The starting design is a 63-residue minibinder that rests two helices against its target, a DUF3247 family protein from Xanthomonadaceae.

Target sequence: MGKTAERIHTDRAEIARLESLIARLPNDAHVELTLDDGDVVRGTVAARPTVQVFEDGHGNEGLNALVRLEEVAFDAARTPRDIWVDRIVRIVQLPEL

Starting design: NPLSAMSEEERERLMRLMRFYLRERREALRAGGGELSADDRHFFRIIAREIMRILERYRRRAQ

Structure prediction before any mutation:
Amino acid sequence: MGKTAERIHTDRAEIARLESLIARLPNDAHVELTLDDGDVVRGTVAARPTVQVFEDGHGNEGLNALVRLEEVAFDAARTPRDIWVDRIVRIVQLPEL
Amino acid sequence: NPLSAMSEEERERLMRLMRFYLRERREALRAGGGELSADDRHFFRIIAREIMRILERYRRRAQ
Repeated sequence: MGKTAERIHTDRAEIARLESLIARLPNDAHVELTLDDGDVVRGTVAARPTVQVFEDGHGNEGLNALVRLEEVAFDAARTPRDIWVDRIVRIVQLPEL
Repeated sequence: NPLSAMSEEERERLMRLMRFYLRERREALRAGGGELSADDRHFFRIIAREIMRILERYRRRAQ
């Protein structure tokens, strides 16, 4: 179902990086995420993401993770946003509001 | 039993991760003459920890 990803990883360094990012995304954390395209998203981590197997569009299998942010800042609809963890370049912990 | 607390989709995701782990580990051992490099050991420890975290999450639901 959510089994397809644009990017998948099997390289040891990237999986270690995914683990380090995930450790900073515990349940209910208030975070600001900076993505690799420069986008900045603020919200609350719904649940700690897990590393899972995905397929790319070429039949290859590899690893990635999705994190869901809720109560995204400046989103009047308050729609949750799913973010690929491998796109995260910076995580800032925010004070509880 | 954590498997009984999982949906079919959740079980499928776990099974895919377990199959990936076993396949990749077997291939790494074959390539290394029966031993894993330090990088391989760390990589497989990460995946094994994820499997255990998934099982622990559903173990708590079954309580």

The structures and binding effects described here are computed predictions, not measurements.

In the binder's first helix, Leu17 and Phe20 lie against target Val53, with Phe20 also reaching target Thr10 and Leu63, while Arg16 pairs with target Glu55 and Glu61. In the second, Phe43, Ile46 and Ile47 cover a nonpolar patch around target Ile15 and Leu63. Salt bridges link Asp40 to target Arg12, Arg49 to target Glu19, and Glu50 to target Arg48.

Residues belong to the binder unless marked as the target's. Each design is built from and compared with the incumbent, the best design so far.

What does p.Phe20Leu + p.Asp40Arg + p.Ile54Leu do to the binder's affinity?

Result: It sharply lowers predicted affinity, and the starting design stays. No reliable bound structure emerges. Arg40 would put a positive charge where Asp40 pairs with target Arg12, so repulsion is plausible, though the three changes are not separated.

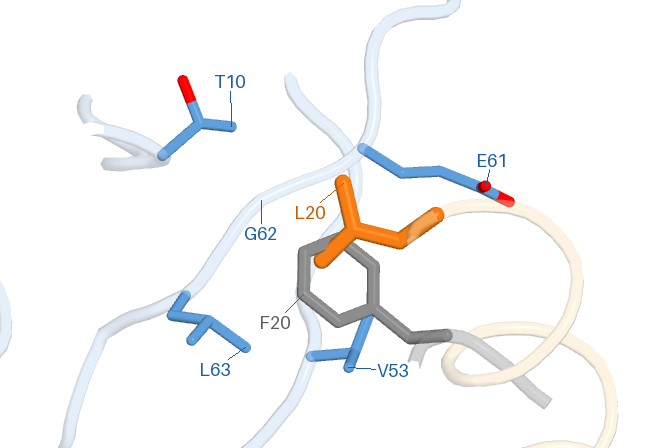
The p.Phe20Leu change, old side chain in gray and new in orange, with target Thr10, Val53 and Leu63 among the residues in blue. These views use one predicted model apiece and draw its polar contacts as dashes; the text goes by what most predictions agree on, which may be fewer bonds.

Is p.Phe44Thr + p.Glu50Asn an upgrade?

Result: No, a predicted downgrade. Asn50 trades the salt bridge to target Arg48 for hydrogen bonds to the backbone of target Val51 and Val53, and Thr44 loses a faint contact with target Arg12. The binder shifts, taking Phe20 off target Leu63 and Ile46 off target Ile15. The new bonds may not repay that lost packing.

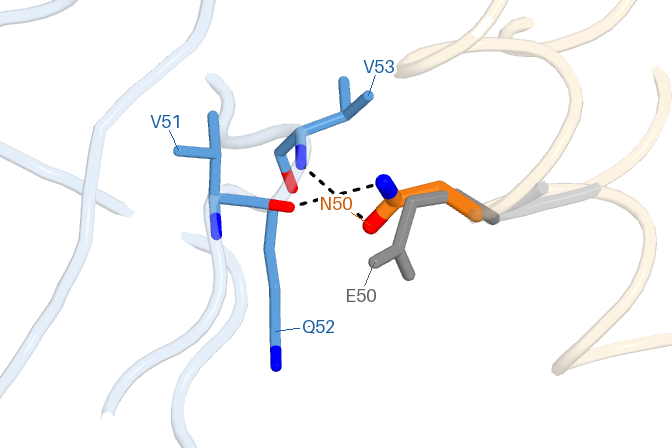
The p.Glu50Asn change beside target Val51, Gln52 and Val53, with the old binder superimposed on the new pose.

Would p.Glu12Asp + p.Arg13Gln + p.Phe20Leu be considered affinity-maturing?

Result: Yes, predicted affinity rises greatly, and this design becomes the incumbent. Asp12 gives up a salt bridge to target Lys3. Where Arg13 hydrogen-bonds to target Gln52, Gln13 lies against that residue and bonds to the backbone of target Val53. Leu20 keeps only target Leu63, and Arg19 replaces Arg23 in pairing with target Glu61. An amide suits exposed strand backbone, and a smaller side chain at 20 may let the helix settle, but the gain belongs to the set.

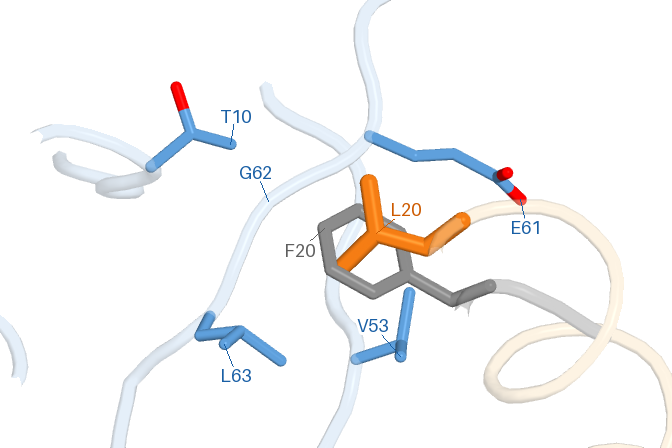
The p.Phe20Leu change among target Thr10, Val53, Glu61 and Leu63.

Up, down, or flat: binding after p.Arg16Val + p.Leu17Tyr + p.Leu20Ser?

Result: Far down in the prediction, with no convincing complex. Valine cannot replace Arg16's salt bridges to target Glu55 and Glu61. Serine offers target Leu63 little nonpolar surface, and tyrosine adds bulk and a hydroxyl near target Val53. Any of these could contribute.

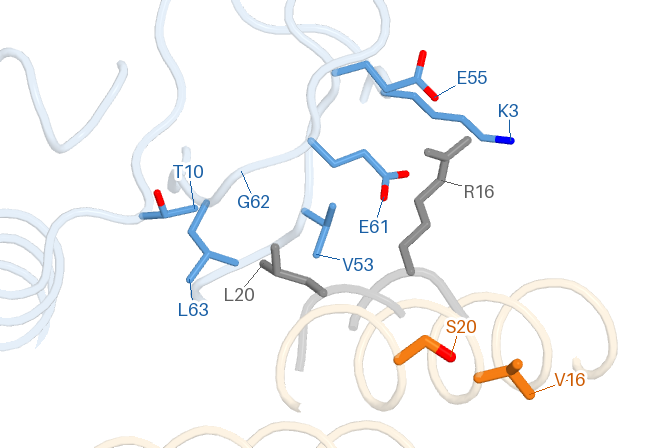
The p.Arg16Val + p.Leu20Ser changes, overlaid on the earlier pose, near target Glu55, Glu61 and Leu63.

Is binding diminished in the p.Arg19Lys + p.Glu50Asp design?

Result: Yes, predicted binding is greatly diminished. Both charges are preserved, yet the binder cannot be placed reliably. Arg19 pairs with target Glu61 and Glu50 rests on target Val51 in the incumbent, so reach and shape may matter beyond charge.

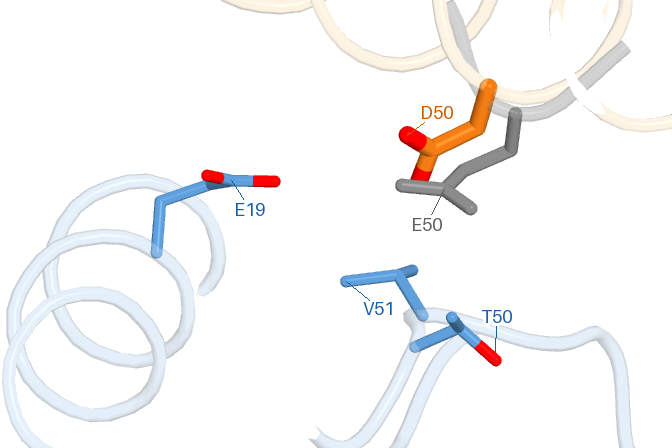
The p.Glu50Asp change, overlaid on the earlier pose, near target Glu19, Thr50 and Val51.

What does p.Asp12Glu + p.Arg53Asp do to affinity?

Result: It lowers modelled affinity substantially. Glu12 merely grazes target Met1 and Gly2, and Asp53 finds no partner, although it removes a positive charge near target Arg48. Gln13 loses its backbone bond to target Val53, which may matter, but the changed residues' own contacts do not explain the drop.

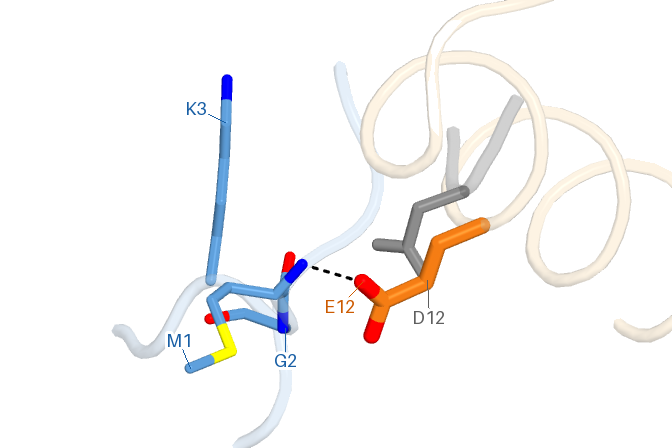
The p.Asp12Glu change beside target Met1, Gly2 and Lys3.

Is p.Gln13Met + p.Leu20Met an upgrade?

Result: No, a large predicted downgrade, without a dependable pose. Methionine's side chain cannot reproduce Gln13's hydrogen bond to target Val53, and at position 20 it may fit target Leu63 less snugly than branched leucine.

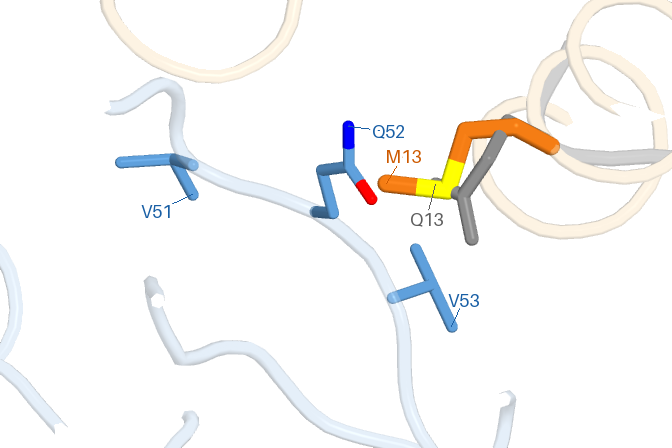
The p.Gln13Met change, overlaid on the earlier pose, beside target Val51, Gln52 and Val53.

Would p.Asp12Gln + p.Phe43Glu + p.Ile46Asn count as affinity-maturing?

Result: No, it severely erodes predicted affinity, leaving the binding mode unresolved. In the incumbent, Phe43 touches target Thr10, Arg12, Ile15 and Leu63, and Ile46 meets target Ile15 and Glu19. Making both polar probably dismantles a hydrophobic core, whereas Asp12 has no lasting contact to lose.

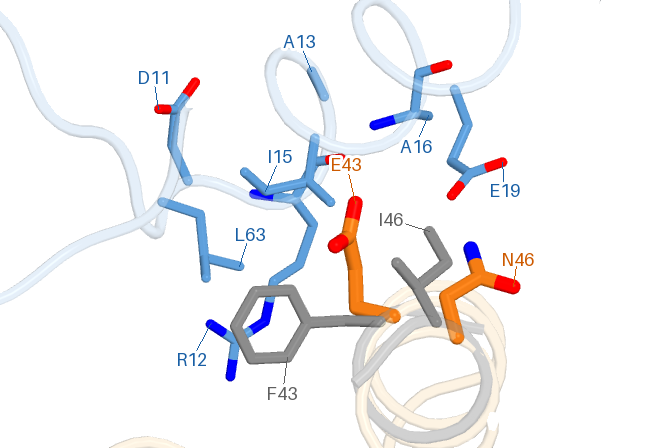
The p.Phe43Glu + p.Ile46Asn changes, overlaid on the earlier pose, near target Arg12, Ile15, Glu19 and Leu63.

Up, down, or flat: binding after p.Glu9Asp + p.Asp39Glu + p.Arg53Glu?

Result: Flat, as computed, so the incumbent stays. Position 9 has no steady partner before or after, and Glu39 leans on target Arg12 as Asp39 does. Glu53 removes a like charge near target Arg48 but forms no salt bridge, which may be why nothing is gained.

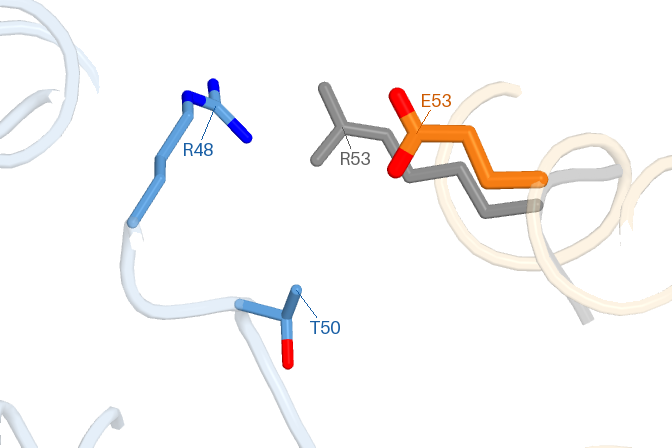
The p.Arg53Glu change near target Arg48 and Thr50.

Is binding diminished in the p.His42Asn + p.Arg49Val design?

Result: No; predicted binding is enhanced, and this becomes the incumbent. Val49 surrenders the salt bridge to target Glu19, and Arg45 takes it over. Asn42 brushes target Ala16, as histidine does, and also target Glu19. Glu50 no longer sits close to that acidic residue, so a better charge arrangement may contribute.

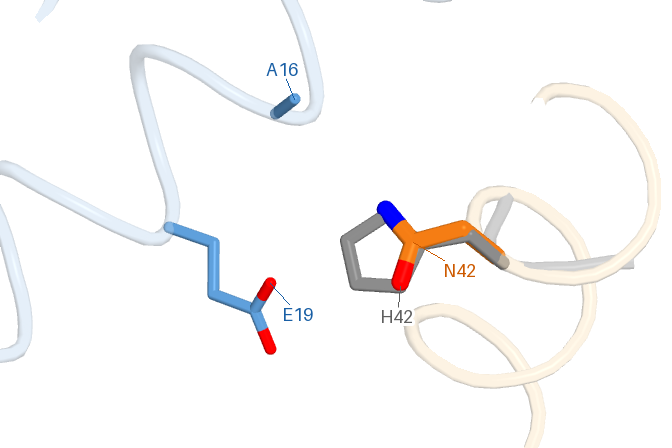
The p.His42Asn change beside target Ala16 and Glu19.

What does p.Arg16Asn + p.Leu17Val + p.Glu50Leu do to affinity?

Result: It lowers expected affinity steeply, and no trustworthy complex results. Neutral Asn16 cannot form salt bridges with target Glu55 and Glu61, Val17 has less reach toward target Val53, and Leu50 alters the side chain resting on target Val51. Their shares of the loss are unknown.

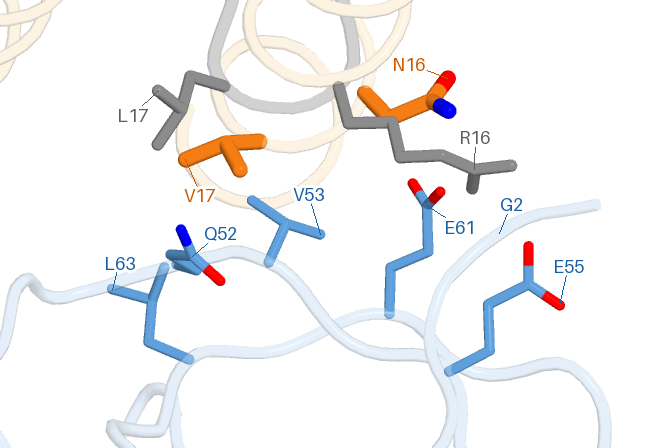
The p.Arg16Asn + p.Leu17Val changes, overlaid on the earlier pose, near target Val53, Glu55 and Glu61.

Is p.Ala5Leu + p.Asp39Glu an upgrade?

Result: No, more of a predicted sidegrade, and it is not kept. Position 5 lies in a loop and engages the target with neither side chain. Either acid at 39 rests against target Arg12, suggesting that length matters little there.

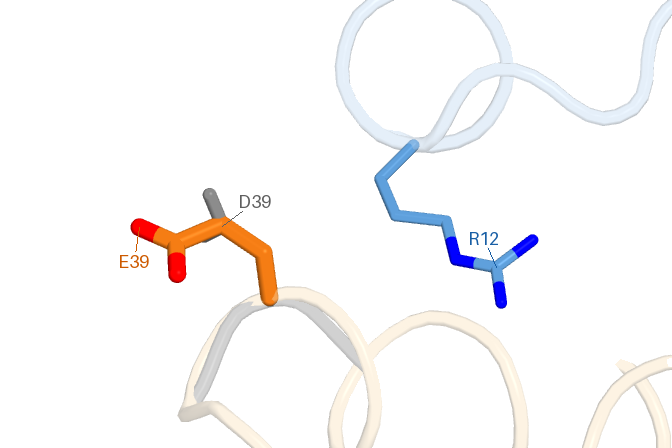
The p.Asp39Glu change beside target Arg12.

Would p.Leu3Met + p.Val49Arg be considered affinity-maturing?

Result: No, computed affinity stays flat, and the incumbent remains. Loop position 3 makes no lasting contact, while Arg49 regains its salt bridge to target Glu19. That bridge appears dispensable, and valine itself seems unnecessary for the earlier gain.

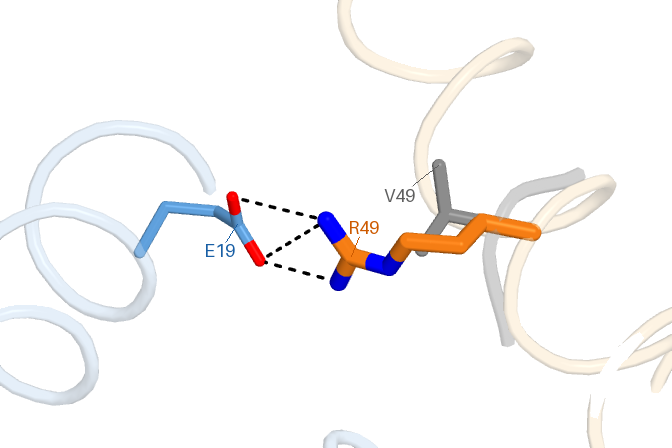
The p.Val49Arg change beside target Glu19.

Up, down, or flat: binding after p.Gln13Arg + p.Glu24Met + p.Ile54Met?

Result: Down by a wide predicted margin, with the binder's placement uncertain. The design removes both Gln13, which bonds to target Val53, and Glu24, which touches target Thr10 and pairs with target Arg12. These are likelier causes than replacing Ile54, which has no steady partner.

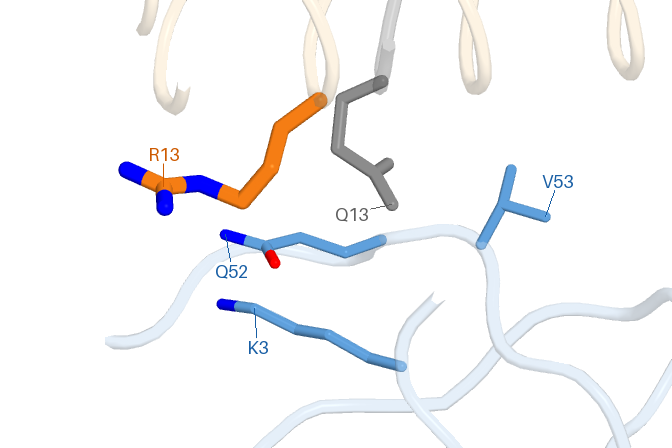
The p.Gln13Arg change near target Lys3, Gln52 and Val53.

Is binding diminished in the p.Phe43Leu + p.Arg45Lys + p.Glu50Lys design?

Result: Yes, heavily in the prediction, which yields no reliable pose. Leucine may underfill Phe43's site by target Ile15 and Leu63, lysine may pair differently with target Glu19, and Lys50 reverses the charge beside target Val51.

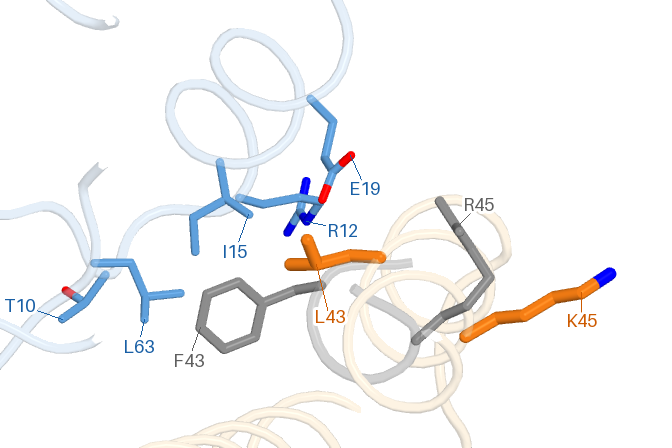
The p.Phe43Leu + p.Arg45Lys changes among target Arg12, Ile15, Glu19 and Leu63.

What does p.Arg16Met + p.Ala28Gly + p.Glu50Gln do to affinity?

Result: It lowers predicted affinity greatly, with no clear bound arrangement. Methionine keeps much of Arg16's length but offers target Glu55 and Glu61 no charge. Gln50 also loses a charge, and glycine may loosen the first helix where Ala28 grazes target Arg12.

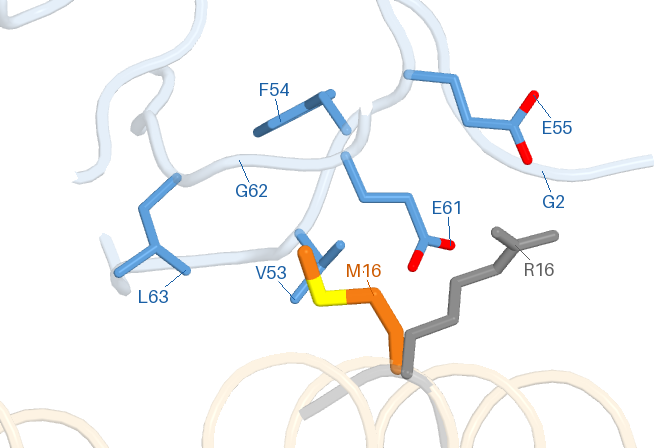
The p.Arg16Met change, overlaid on the earlier pose, near target Val53, Glu55 and Glu61.

Is p.Glu9Asp + p.Arg25Met an upgrade?

Result: No, a major predicted downgrade, lacking a credible complex. In this incumbent Glu9 pairs with target Lys3, which aspartate may not reach. The same change is tolerated in an earlier design whose parent lacks that bridge. Arg25 has no steady target partner, though replacing it could affect the binder itself.

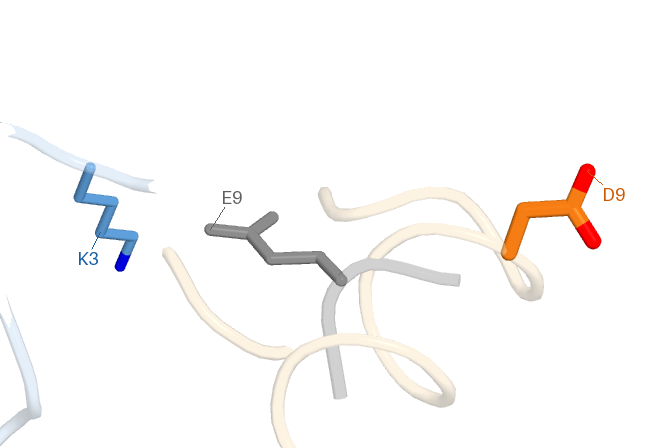
The p.Glu9Asp change, overlaid on the earlier pose, beside target Lys3.

Would p.Asp40Glu + p.Arg53Glu count as affinity-maturing?

Result: No, it strongly erodes modelled affinity, and the pose is uncertain. Since Glu53 appears in an earlier neutral design, suspicion falls on lengthening Asp40, whose salt bridge to target Arg12 may need precise spacing. The backgrounds differ, so this remains an inference.

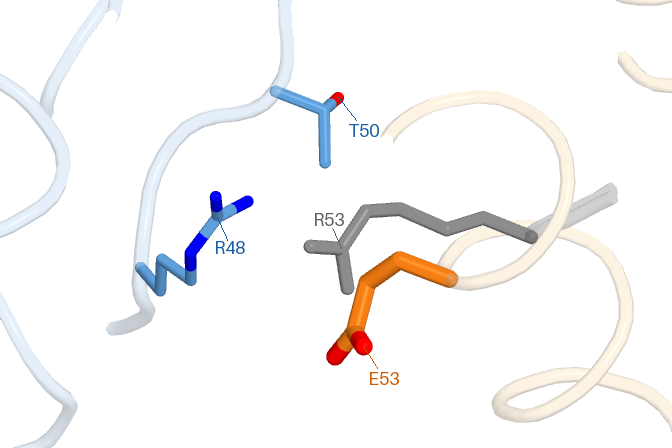
The p.Arg53Glu change beside target Arg48 and Thr50.

Up, down, or flat: binding after p.Leu17Phe + p.Ile47Met?

Result: Flat by prediction, so neither change is kept. Phe17 retains target Val53 and adds target Gln52 and Leu63, while Met47 meets target Leu63 as isoleucine does. Both sites seem to accept another sizeable nonpolar side chain, but the added contacts bring no evident benefit.

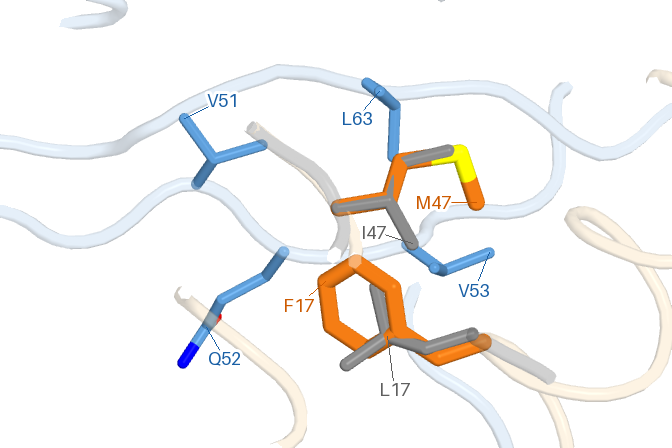
The p.Leu17Phe + p.Ile47Met changes among target Val51, Gln52, Val53 and Leu63.

The best design overall carries p.Glu12Asp + p.Arg13Gln + p.Phe20Leu + p.His42Asn + p.Arg49Val. It is predicted to bind far better than the start, through a confidently modelled interface.

Final design: NPLSAMSEEERDQLMRLMRLYLRERREALRAGGGELSADDRNFFRIIAVEIMRILERYRRRAQ

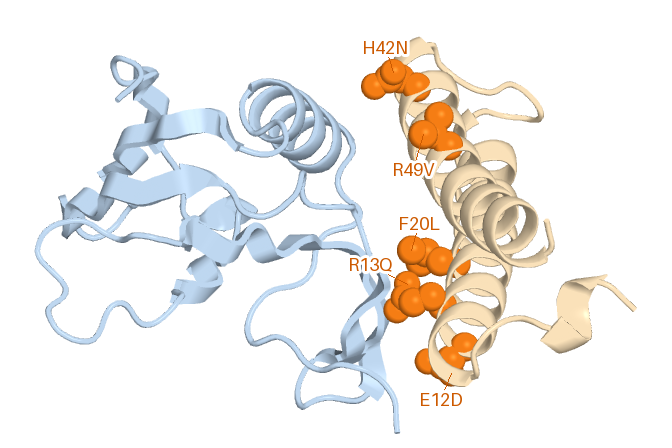
The whole final complex, with the target pale blue, the binder pale orange and side chains that differ from the start as orange spheres.

For this target, the predictions favor a nonpolar center: Phe43 and Ile46 over target Ile15, Leu20 and Ile47 against target Leu63, and Leu17 on target Val53. Phenylalanine at 17 and methionine at 47 are tolerated together. Beside this center, they favor Gln13, hydrogen-bonded to the backbone of target Val53.

Around the edge, they favor complementary charges of suitable reach: Arg16 for target Glu55 and Glu61, Arg19 for target Glu61, Glu24 and Asp40 for target Arg12, Arg45 for target Glu19, and Glu9 for target Lys3. Glu50, on target Val51, is worth keeping, since every design replacing it fares worse. Positions 3, 5, 39 and 49 look more forgiving.

Because the changes come in groups, these preferences are inferred. The predictions argue against making the center polar, removing Arg16's charge, replacing Asp40, or assuming that a swap is harmless because it preserves charge.